# Designing a minibinder for a clostridial hydrogenase

The target is a hydrogenase from Clostridia, or possibly one domain of it.

Target sequence: MKTEKIKIIGCGNPLASDDGVGAYIIGELKKLKLPRNVEAVEAGNNPLSLLDLIQNTKKVIIVDAVKGHGPPGKVYRLKPRELEKCEKSISLHRLEIKQILEMAKKLFPDRTPEEIIIIGVEAKDLTPFKMKLSEPVKKAVPQIIEAVLKEITS

Starting binder: GYDFEGLTKGEQEKKMYVVAMNWPKLSDPEGIKKFPREELEYFLELSEYLAKKLKKETYQKVLENLIEILKENL

Folding the sequences together gives this model.
């Protein structure tokens, strides 16, 4: 019997401005009453945590900052293969996610989710050691939450 | 050989990250050919050490896969 578990995973560095949006969204989601089959978690400081977190799930929703050449604060719905359309500086961070997902599919084919969606938000500010979201990203938070909640019900 | 016995748990996990991040290139038949033999020997000894120390199932699976690949190419 396949699991019905849905995981919302916040990725990125909470100490680097808009790259902290994933962690911020997880904090906001934990204030809501989510369905019993839905869990919101941060990936943490170890990128390999994603490999563990996606195990035995039906669907994974990843929240992260992207550089997709749109205006700051734009919210994207992306499949993993679409991450390569983002800028290389964010792509190095996104390459770790892509590499981990590919590793999971190859090494754990029976435990990987049926669907993986990335809810990306266009970053403005990636300055290290700044724990504040830029204004356009902060203004996008309700839209990010709405996008995540729509994926839970799809 | 290499001496890993002095590594802390945190240092073991950092080395596990290094192993995992090299996995795509090492697991690619053309990528692994670009590594000097000394680096392949290093990764094999490290992977065998980590497999004894890190009990997490996901780490074990990655390490077992990489050990097999490395032995086939040494």
């Amino acid at each position: 019997m396949k699991t019905e578990k849905i995981k919302i995973i916040g990725c990125g560095n909470p100490l680097a401005s808009d790259d902290g949006v994933g962690a911020y969204i997880i904090g906001e989601l934990k204030k809501l009453k989510l369905p019993r089959n839905v869990e919101a978690v941060e990936a943490g400081n170890n990128p390999l945590s994603l490999l563990d977190l996606i195990q035995n799930t039906k669907k994974v929703i990843i929240v992260d900052a992207v550089k997709g050449h749109g205006p700051p604060g734009k919210v994207y719905r992306l499949k993993p293969r679409e991450l390569e359309k983002c800028e290389k500086s964010i792509s190095l961070h996104r390459l770790e996610i892509k590499q981990i997902l590919e590793m999971a599919k190859k090494l754990f084919p029976d435990r990987t989710p049926e669907e993986i969606i990335i809810i990306g938000v266009e970053a403005k500010d990636l300055t290290p050691f700044k724990m504040k979201l830029s204004e356009p990203v902060k203004k996008a938070v309700p839209q990010i939450i709405e996008a995540v909640l729509k994926e839970i019900t799809s | 050989g290499y001496d890993f016995e002095g590594l802390t748990k945190g240092e073991q996990e950092k080395k596990m990250y290094v192993v995992a991040m090299n996995w795509p290139k090492l697991s690619d038949p053309e990528g692994i050919k670009k590594f000097p033999r000394e680096e392949l020997e290093y990764f094999l000894e490290l992977s065998e050490y980590l497999a004894k120390k890190l009990k997490k199932e996901t780490y074990q699976k990655v390490l077992e896969n990489l050990i097999e690949i490395l032995k086939e190419n040494l």

Every structure and outcome here is a computer prediction, not a laboratory measurement.

## 1. T58M+V62F

Does binding survive T58M+V62F intact?

Result: No, predicted binding weakens. In the binder's fourth helix, T58 hydrogen-bonds to target D52 amid L51, Q55 and F108, while V62 rests on target M103 and L107. The larger replacements may crowd this patch, but the mutant cannot be placed reliably. The starting binder remains the working design.

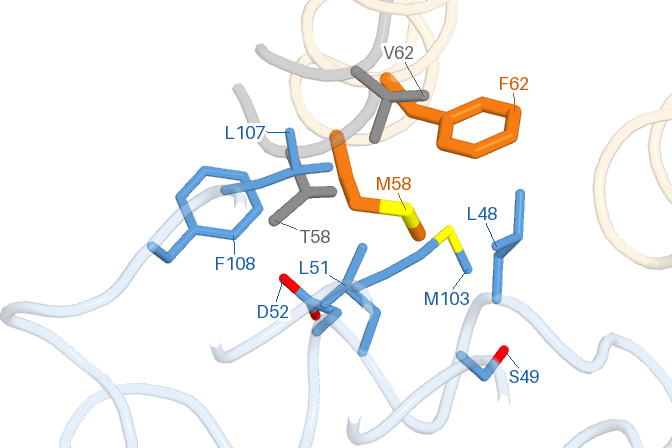
T58M+V62F near target D52, M103 and L107, with old side chains gray, new ones orange and target residues blue. Throughout, dashed lines are the polar contacts of just the one model drawn; a bond that most other predictions lack is treated as absent in the text.

## 2. T58A+V62I

Could T58A+V62I boost affinity for the target?

Result: No, predicted affinity falls, and the pair is dropped. The binding arrangement is again uncertain. Alanine, like methionine, lacks the hydroxyl that bonds to target D52, a possible shared cause, though both mutants also enlarge binder position 62.

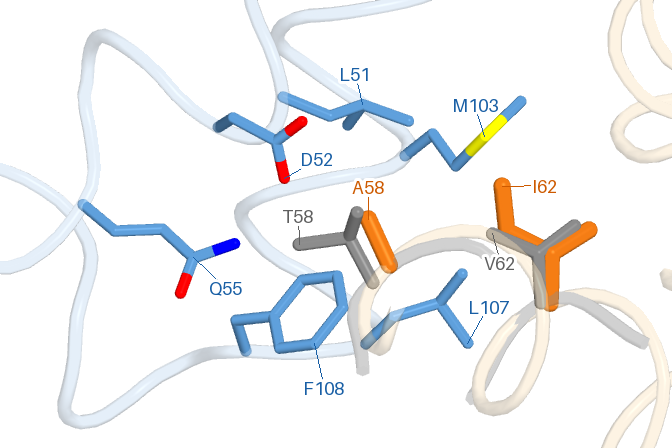
T58A+V62I beside target D52, M103 and L107.

## 3. E13M+P24N

Should we expect E13M+P24N to leave binding intact, or change it?

Result: Change it, for the better, in the prediction. Both sites lie in the binder's first helix. P24 only leans on target Q99, whereas N24 hydrogen-bonds to its backbone. M13 brushes target N46, as E13 did, and also L48. The new bond plausibly helps, although neither substitution is tested alone. Both enter the working design.

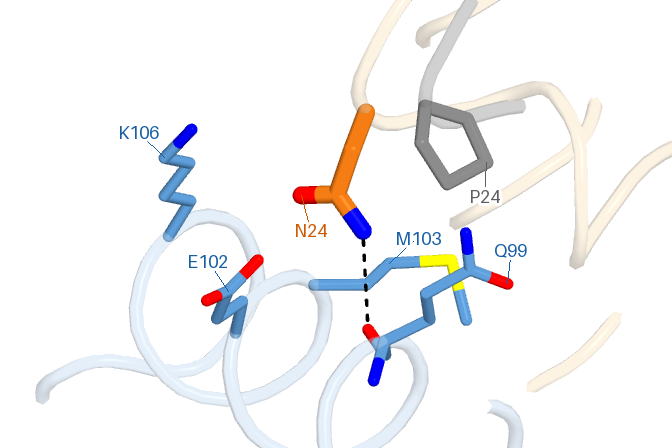
P24N with target Q99, E102, M103 and K106.

## 4. M21Y+E57D

Does binding hold up under M21Y+E57D?

Result: No, modelled binding weakens, so neither is kept. Flexible M21, in the first helix, fits against target E96, Q99 and I100, while the rigid tyrosine makes only glancing contacts. In the fourth helix, E57 loses its salt bridge to target R111, probably because aspartate is too short.

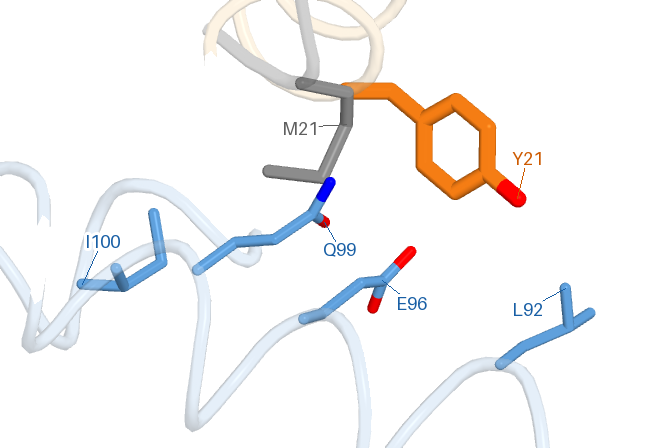
M21Y among target L92, E96, Q99 and I100.

## 5. M13Y+Y59D

Could M13Y+Y59D strengthen binding?

Result: No, predicted binding drops sharply, and the mutant is discarded. Y13 makes firmer contact with target N46 than M13 does. However, Y59 in the fourth helix covers target L48, which D59 merely grazes. Replacing an aromatic ring with a charge beside a leucine is the likelier cost.

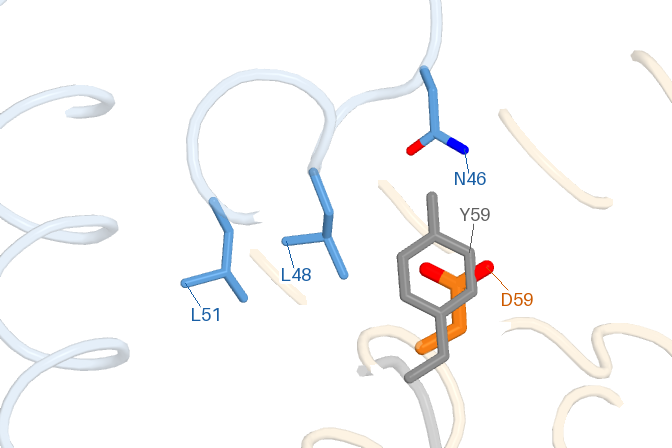
Y59D near target N46, L48 and L51.

## 6. W23Y+V62I

Should we expect W23Y+V62I to alter binding?

Result: Yes, for the worse in the model, so the working design stands. In the first helix, Y23 keeps the contacts of W23 with target M103, K106 and L107, and I62 keeps those of valine. Elsewhere, binder T58 loses target L51 and other contacts come and go, leaving no clear explanation.

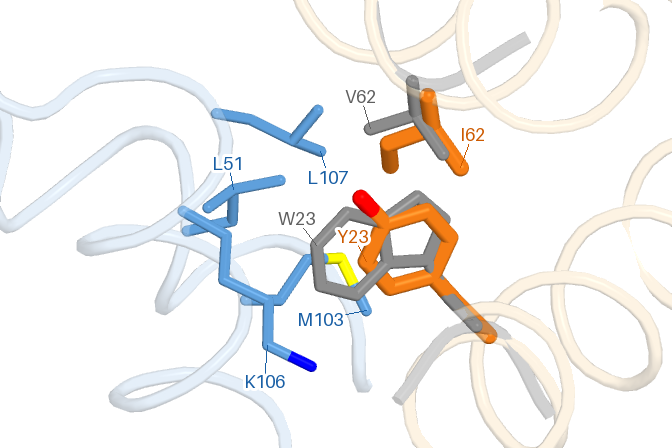
W23Y+V62I with target L51, M103, K106 and L107.

## 7. W23F+S27A

Does binding survive W23F+S27A?

Result: Yes, predicted binding is about level, and the pair is not adopted. F23 gives up target K106 but still covers M103 and L107, suggesting that a smaller nonpolar ring suffices. Further along the helix, S27 has no lasting target contact, and A27 only skims K106.

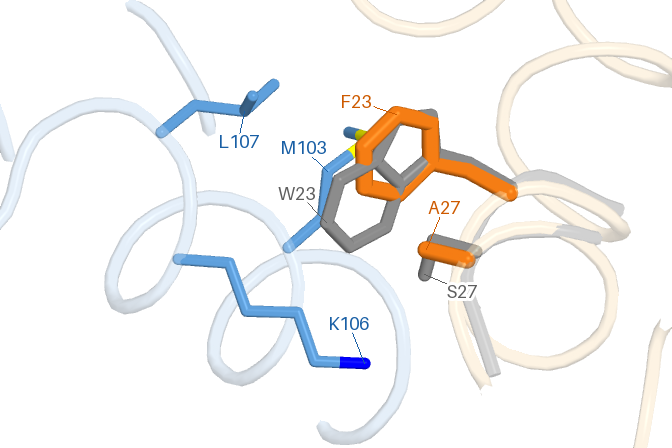
W23F+S27A beside target M103, K106 and L107.

## 8. W23Y+E57A

Could W23Y+E57A tighten binding?

Result: No, binding is predicted to weaken, and both are set aside. Y23 again preserves tryptophan's contacts, but uncharged A57 cannot form a salt bridge with target R111. Either substitution could be responsible, since each position has now been altered this way in two weaker mutants: tyrosine at 23, a shorter side chain at 57.

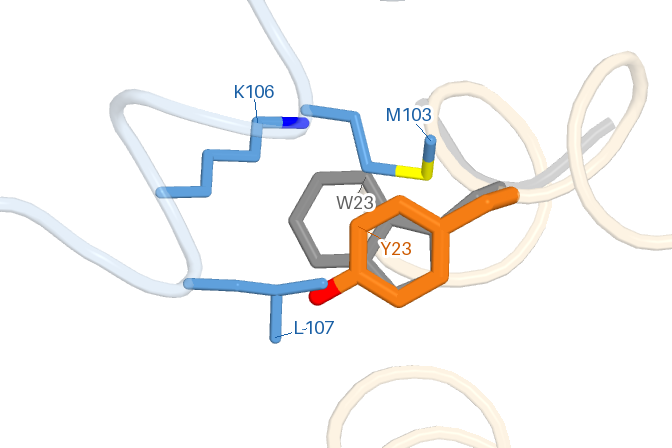
W23Y against target M103, K106 and L107.

## 9. N24K+K61E

Would N24K+K61E leave binding intact, or change it?

Result: Change it, much for the worse by prediction, so neither is retained. K24 trades the bond to the target's Q99 backbone for a salt bridge with E102. In the fourth helix, E61 touches target F108, as K61 did, and pairs with R111, while binder E57 loses that partner. The new charge pairs apparently fail to repay the interactions they displace.

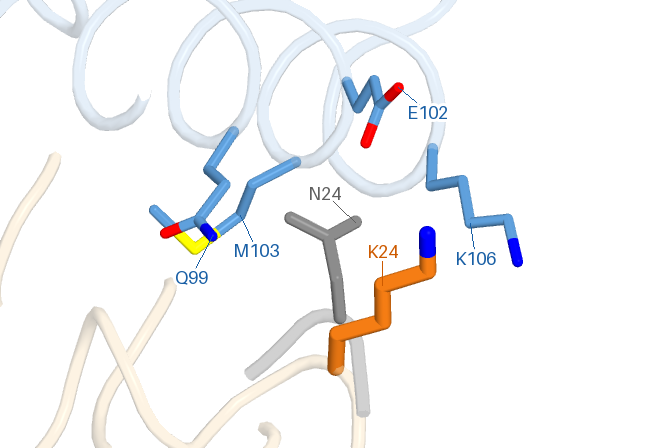
N24K near target Q99, E102, M103 and K106.

## 10. Y17K+N65T

Does binding come through Y17K+N65T intact?

Result: Yes, and it is predicted to improve. In the first helix, K17 still lies along target P47 and E96, but turns tyrosine's hydrogen bond to E96 into a salt bridge. In the fourth, T65 meets target L107, as N65 did. Binder N24 and K61 also gain contacts with target M103 and L107, respectively. Charge matching may contribute, though the credit cannot be divided. Both join the working design.

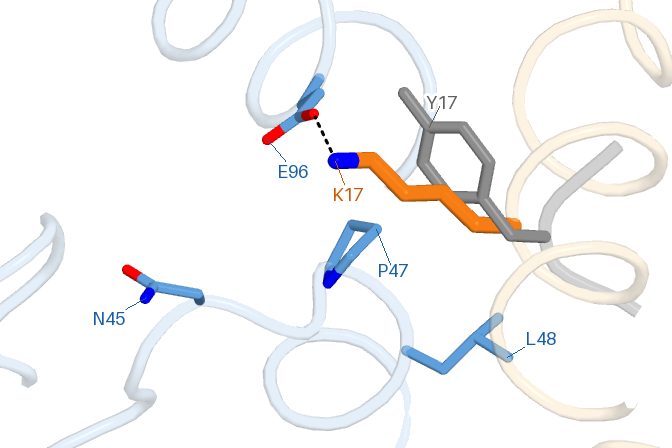
Y17K with target N45, P47, L48 and E96.

## 11. K17L+V62T

Could K17L+V62T raise affinity?

Result: No, computed affinity falls steeply, and the pair is dropped. No dependable complex emerges, so chemistry is the only guide. Leucine cannot form the salt bridge to target E96, and threonine brings a polar hydroxyl to the spot where valine meets nonpolar M103 and L107.

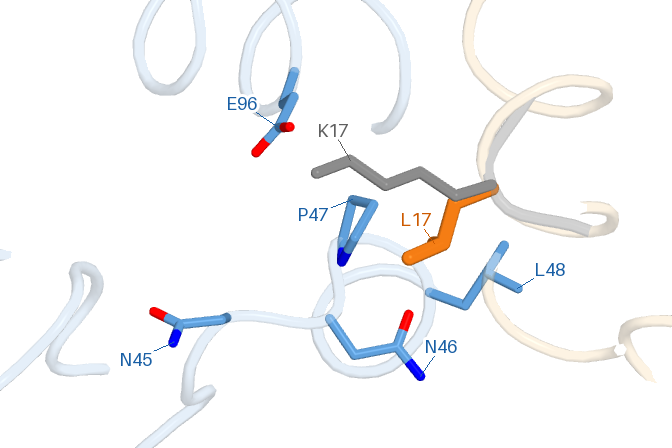
K17L overlaid on the earlier design's pose, near target P47 and E96.

## 12. K17E+A20K

Should we expect K17E+A20K to affect binding?

Result: Yes, predicted binding is far weaker, and neither is kept. The mutant's position on the target is unresolved. E17 would face the like charge of target E96. One helical turn away, little A20 lightly touches target L48, I100 and M103, a greasy setting that probably suits a long, charged lysine poorly.

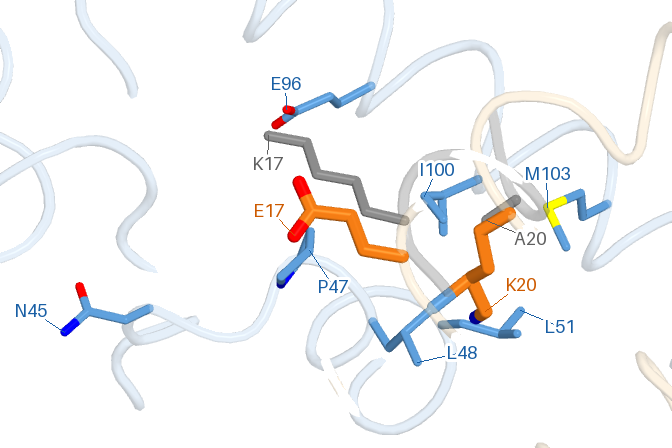
K17E+A20K among target L48, E96, I100 and M103.

## 13. M21F+V62K

Does binding withstand M21F+V62K?

Result: No, it weakens greatly in the prediction, and the working design is unchanged. There is no trustworthy arrangement to inspect. Phenylalanine, like tyrosine earlier, may fit poorly where methionine meets target E96, Q99 and I100, while K62 would bring a charge against M103 and L107.

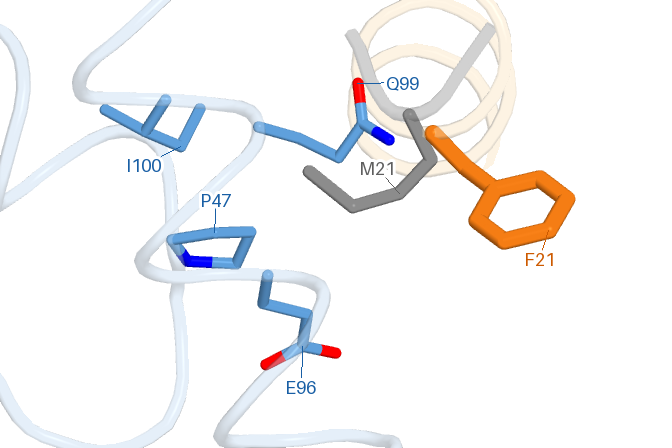
M21F overlaid on the earlier design's pose, beside target E96, Q99 and I100.

## 14. N24H+K56H

Could N24H+K56H boost binding?

Result: No, modelled binding declines, so both are left behind. N24 by now hydrogen-bonds to target Q99 and K106, whereas H24 only brushes Q99 and E102. In a binder loop, H56 still touches target D52 but lacks lysine's salt bridge, as expected of a mostly neutral side chain. The salt bridge from binder K17 to target E96 also disappears.

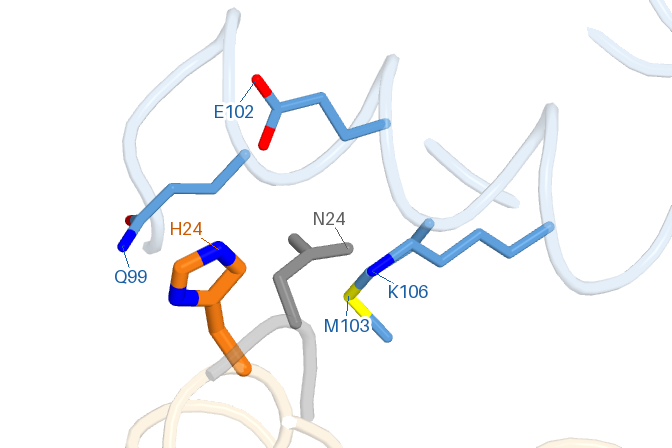
N24H with target Q99, E102, M103 and K106.

## 15. M21L+W23F

Should we expect M21L+W23F to preserve binding, or change it?

Result: Change it, with a predicted improvement, and both enter the working design. L21 holds target E96 and I100 but releases Q99, while F23 holds M103 and L107 but releases K106. Lost contacts do not explain a gain, though these compact nonpolar side chains may fit better. W23F appeared in a level mutant earlier, which hints at leucine's contribution without isolating it.

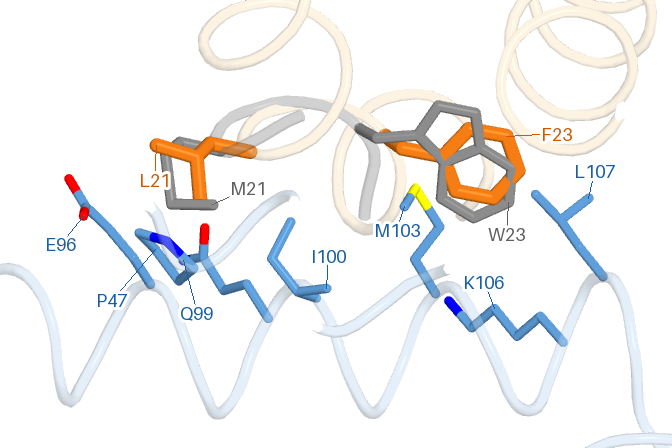
M21L+W23F against target E96, I100, M103 and L107.

## 16. Y2F+P36S

Does binding survive Y2F+P36S intact?

Result: No, predicted binding weakens, and the pair is not kept. Both positions sit in binder loops, with no lasting target contact before or after. Yet binder L21 loses target I100 and binder T58 loses target Q55, so the effect may be indirect, perhaps through the binder's fold.

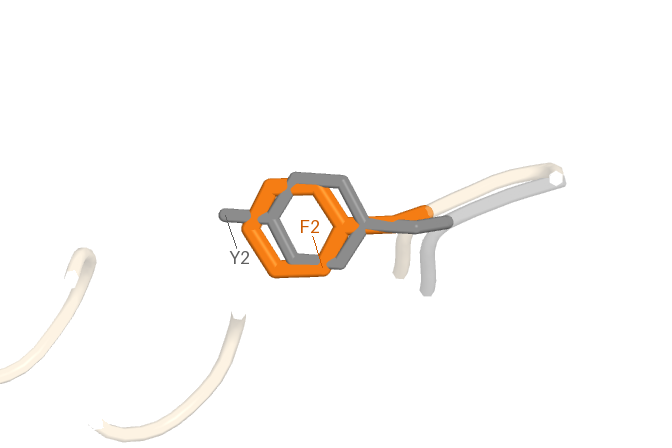
Y2F, with no target residue close enough to be drawn.

## What this target wants from a binder

The best design is mutant 15, which carries E13M+Y17K+M21L+W23F+P24N+N65T and is predicted to bind far better than the starting binder, with a confidently modelled interface.

Final binder: GYDFEGLTKGEQMKKMKVVALNFNKLSDPEGIKKFPREELEYFLELSEYLAKKLKKETYQKVLETLIEILKENL

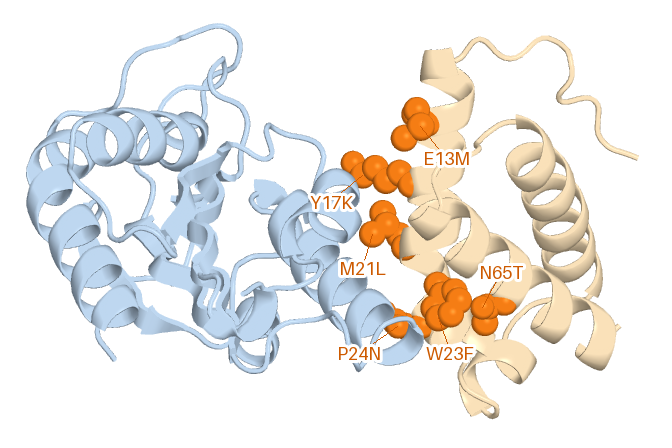
The final complex, with the target pale blue, the binder pale orange and side chains that differ from the start as orange spheres.

The predictions favor an interface carried by the binder's first and fourth helices, with nonpolar side chains of suitable size covering the target's greasy surface. Binder F23 and V62 share target M103 and L107, A20 meets M103, L21 reaches I100, and M16 and Y59 cover L48. Binder K61 and T65 add contact with L107.

Around this core, the predictions favor matched polar partners: binder K17 for target E96, K56 and the T58 hydroxyl for D52, full-length E57 for R111, and the N24 amide for K106 and the Q99 backbone.

They disfavor aromatic rings at binder position 21, tyrosine at 23, charges at 20, 59 or 62, any tested replacement of V62, and giving up those polar pairings, even for new salt bridges. Because substitutions always come in pairs, these preferences are inferences rather than separately tested effects.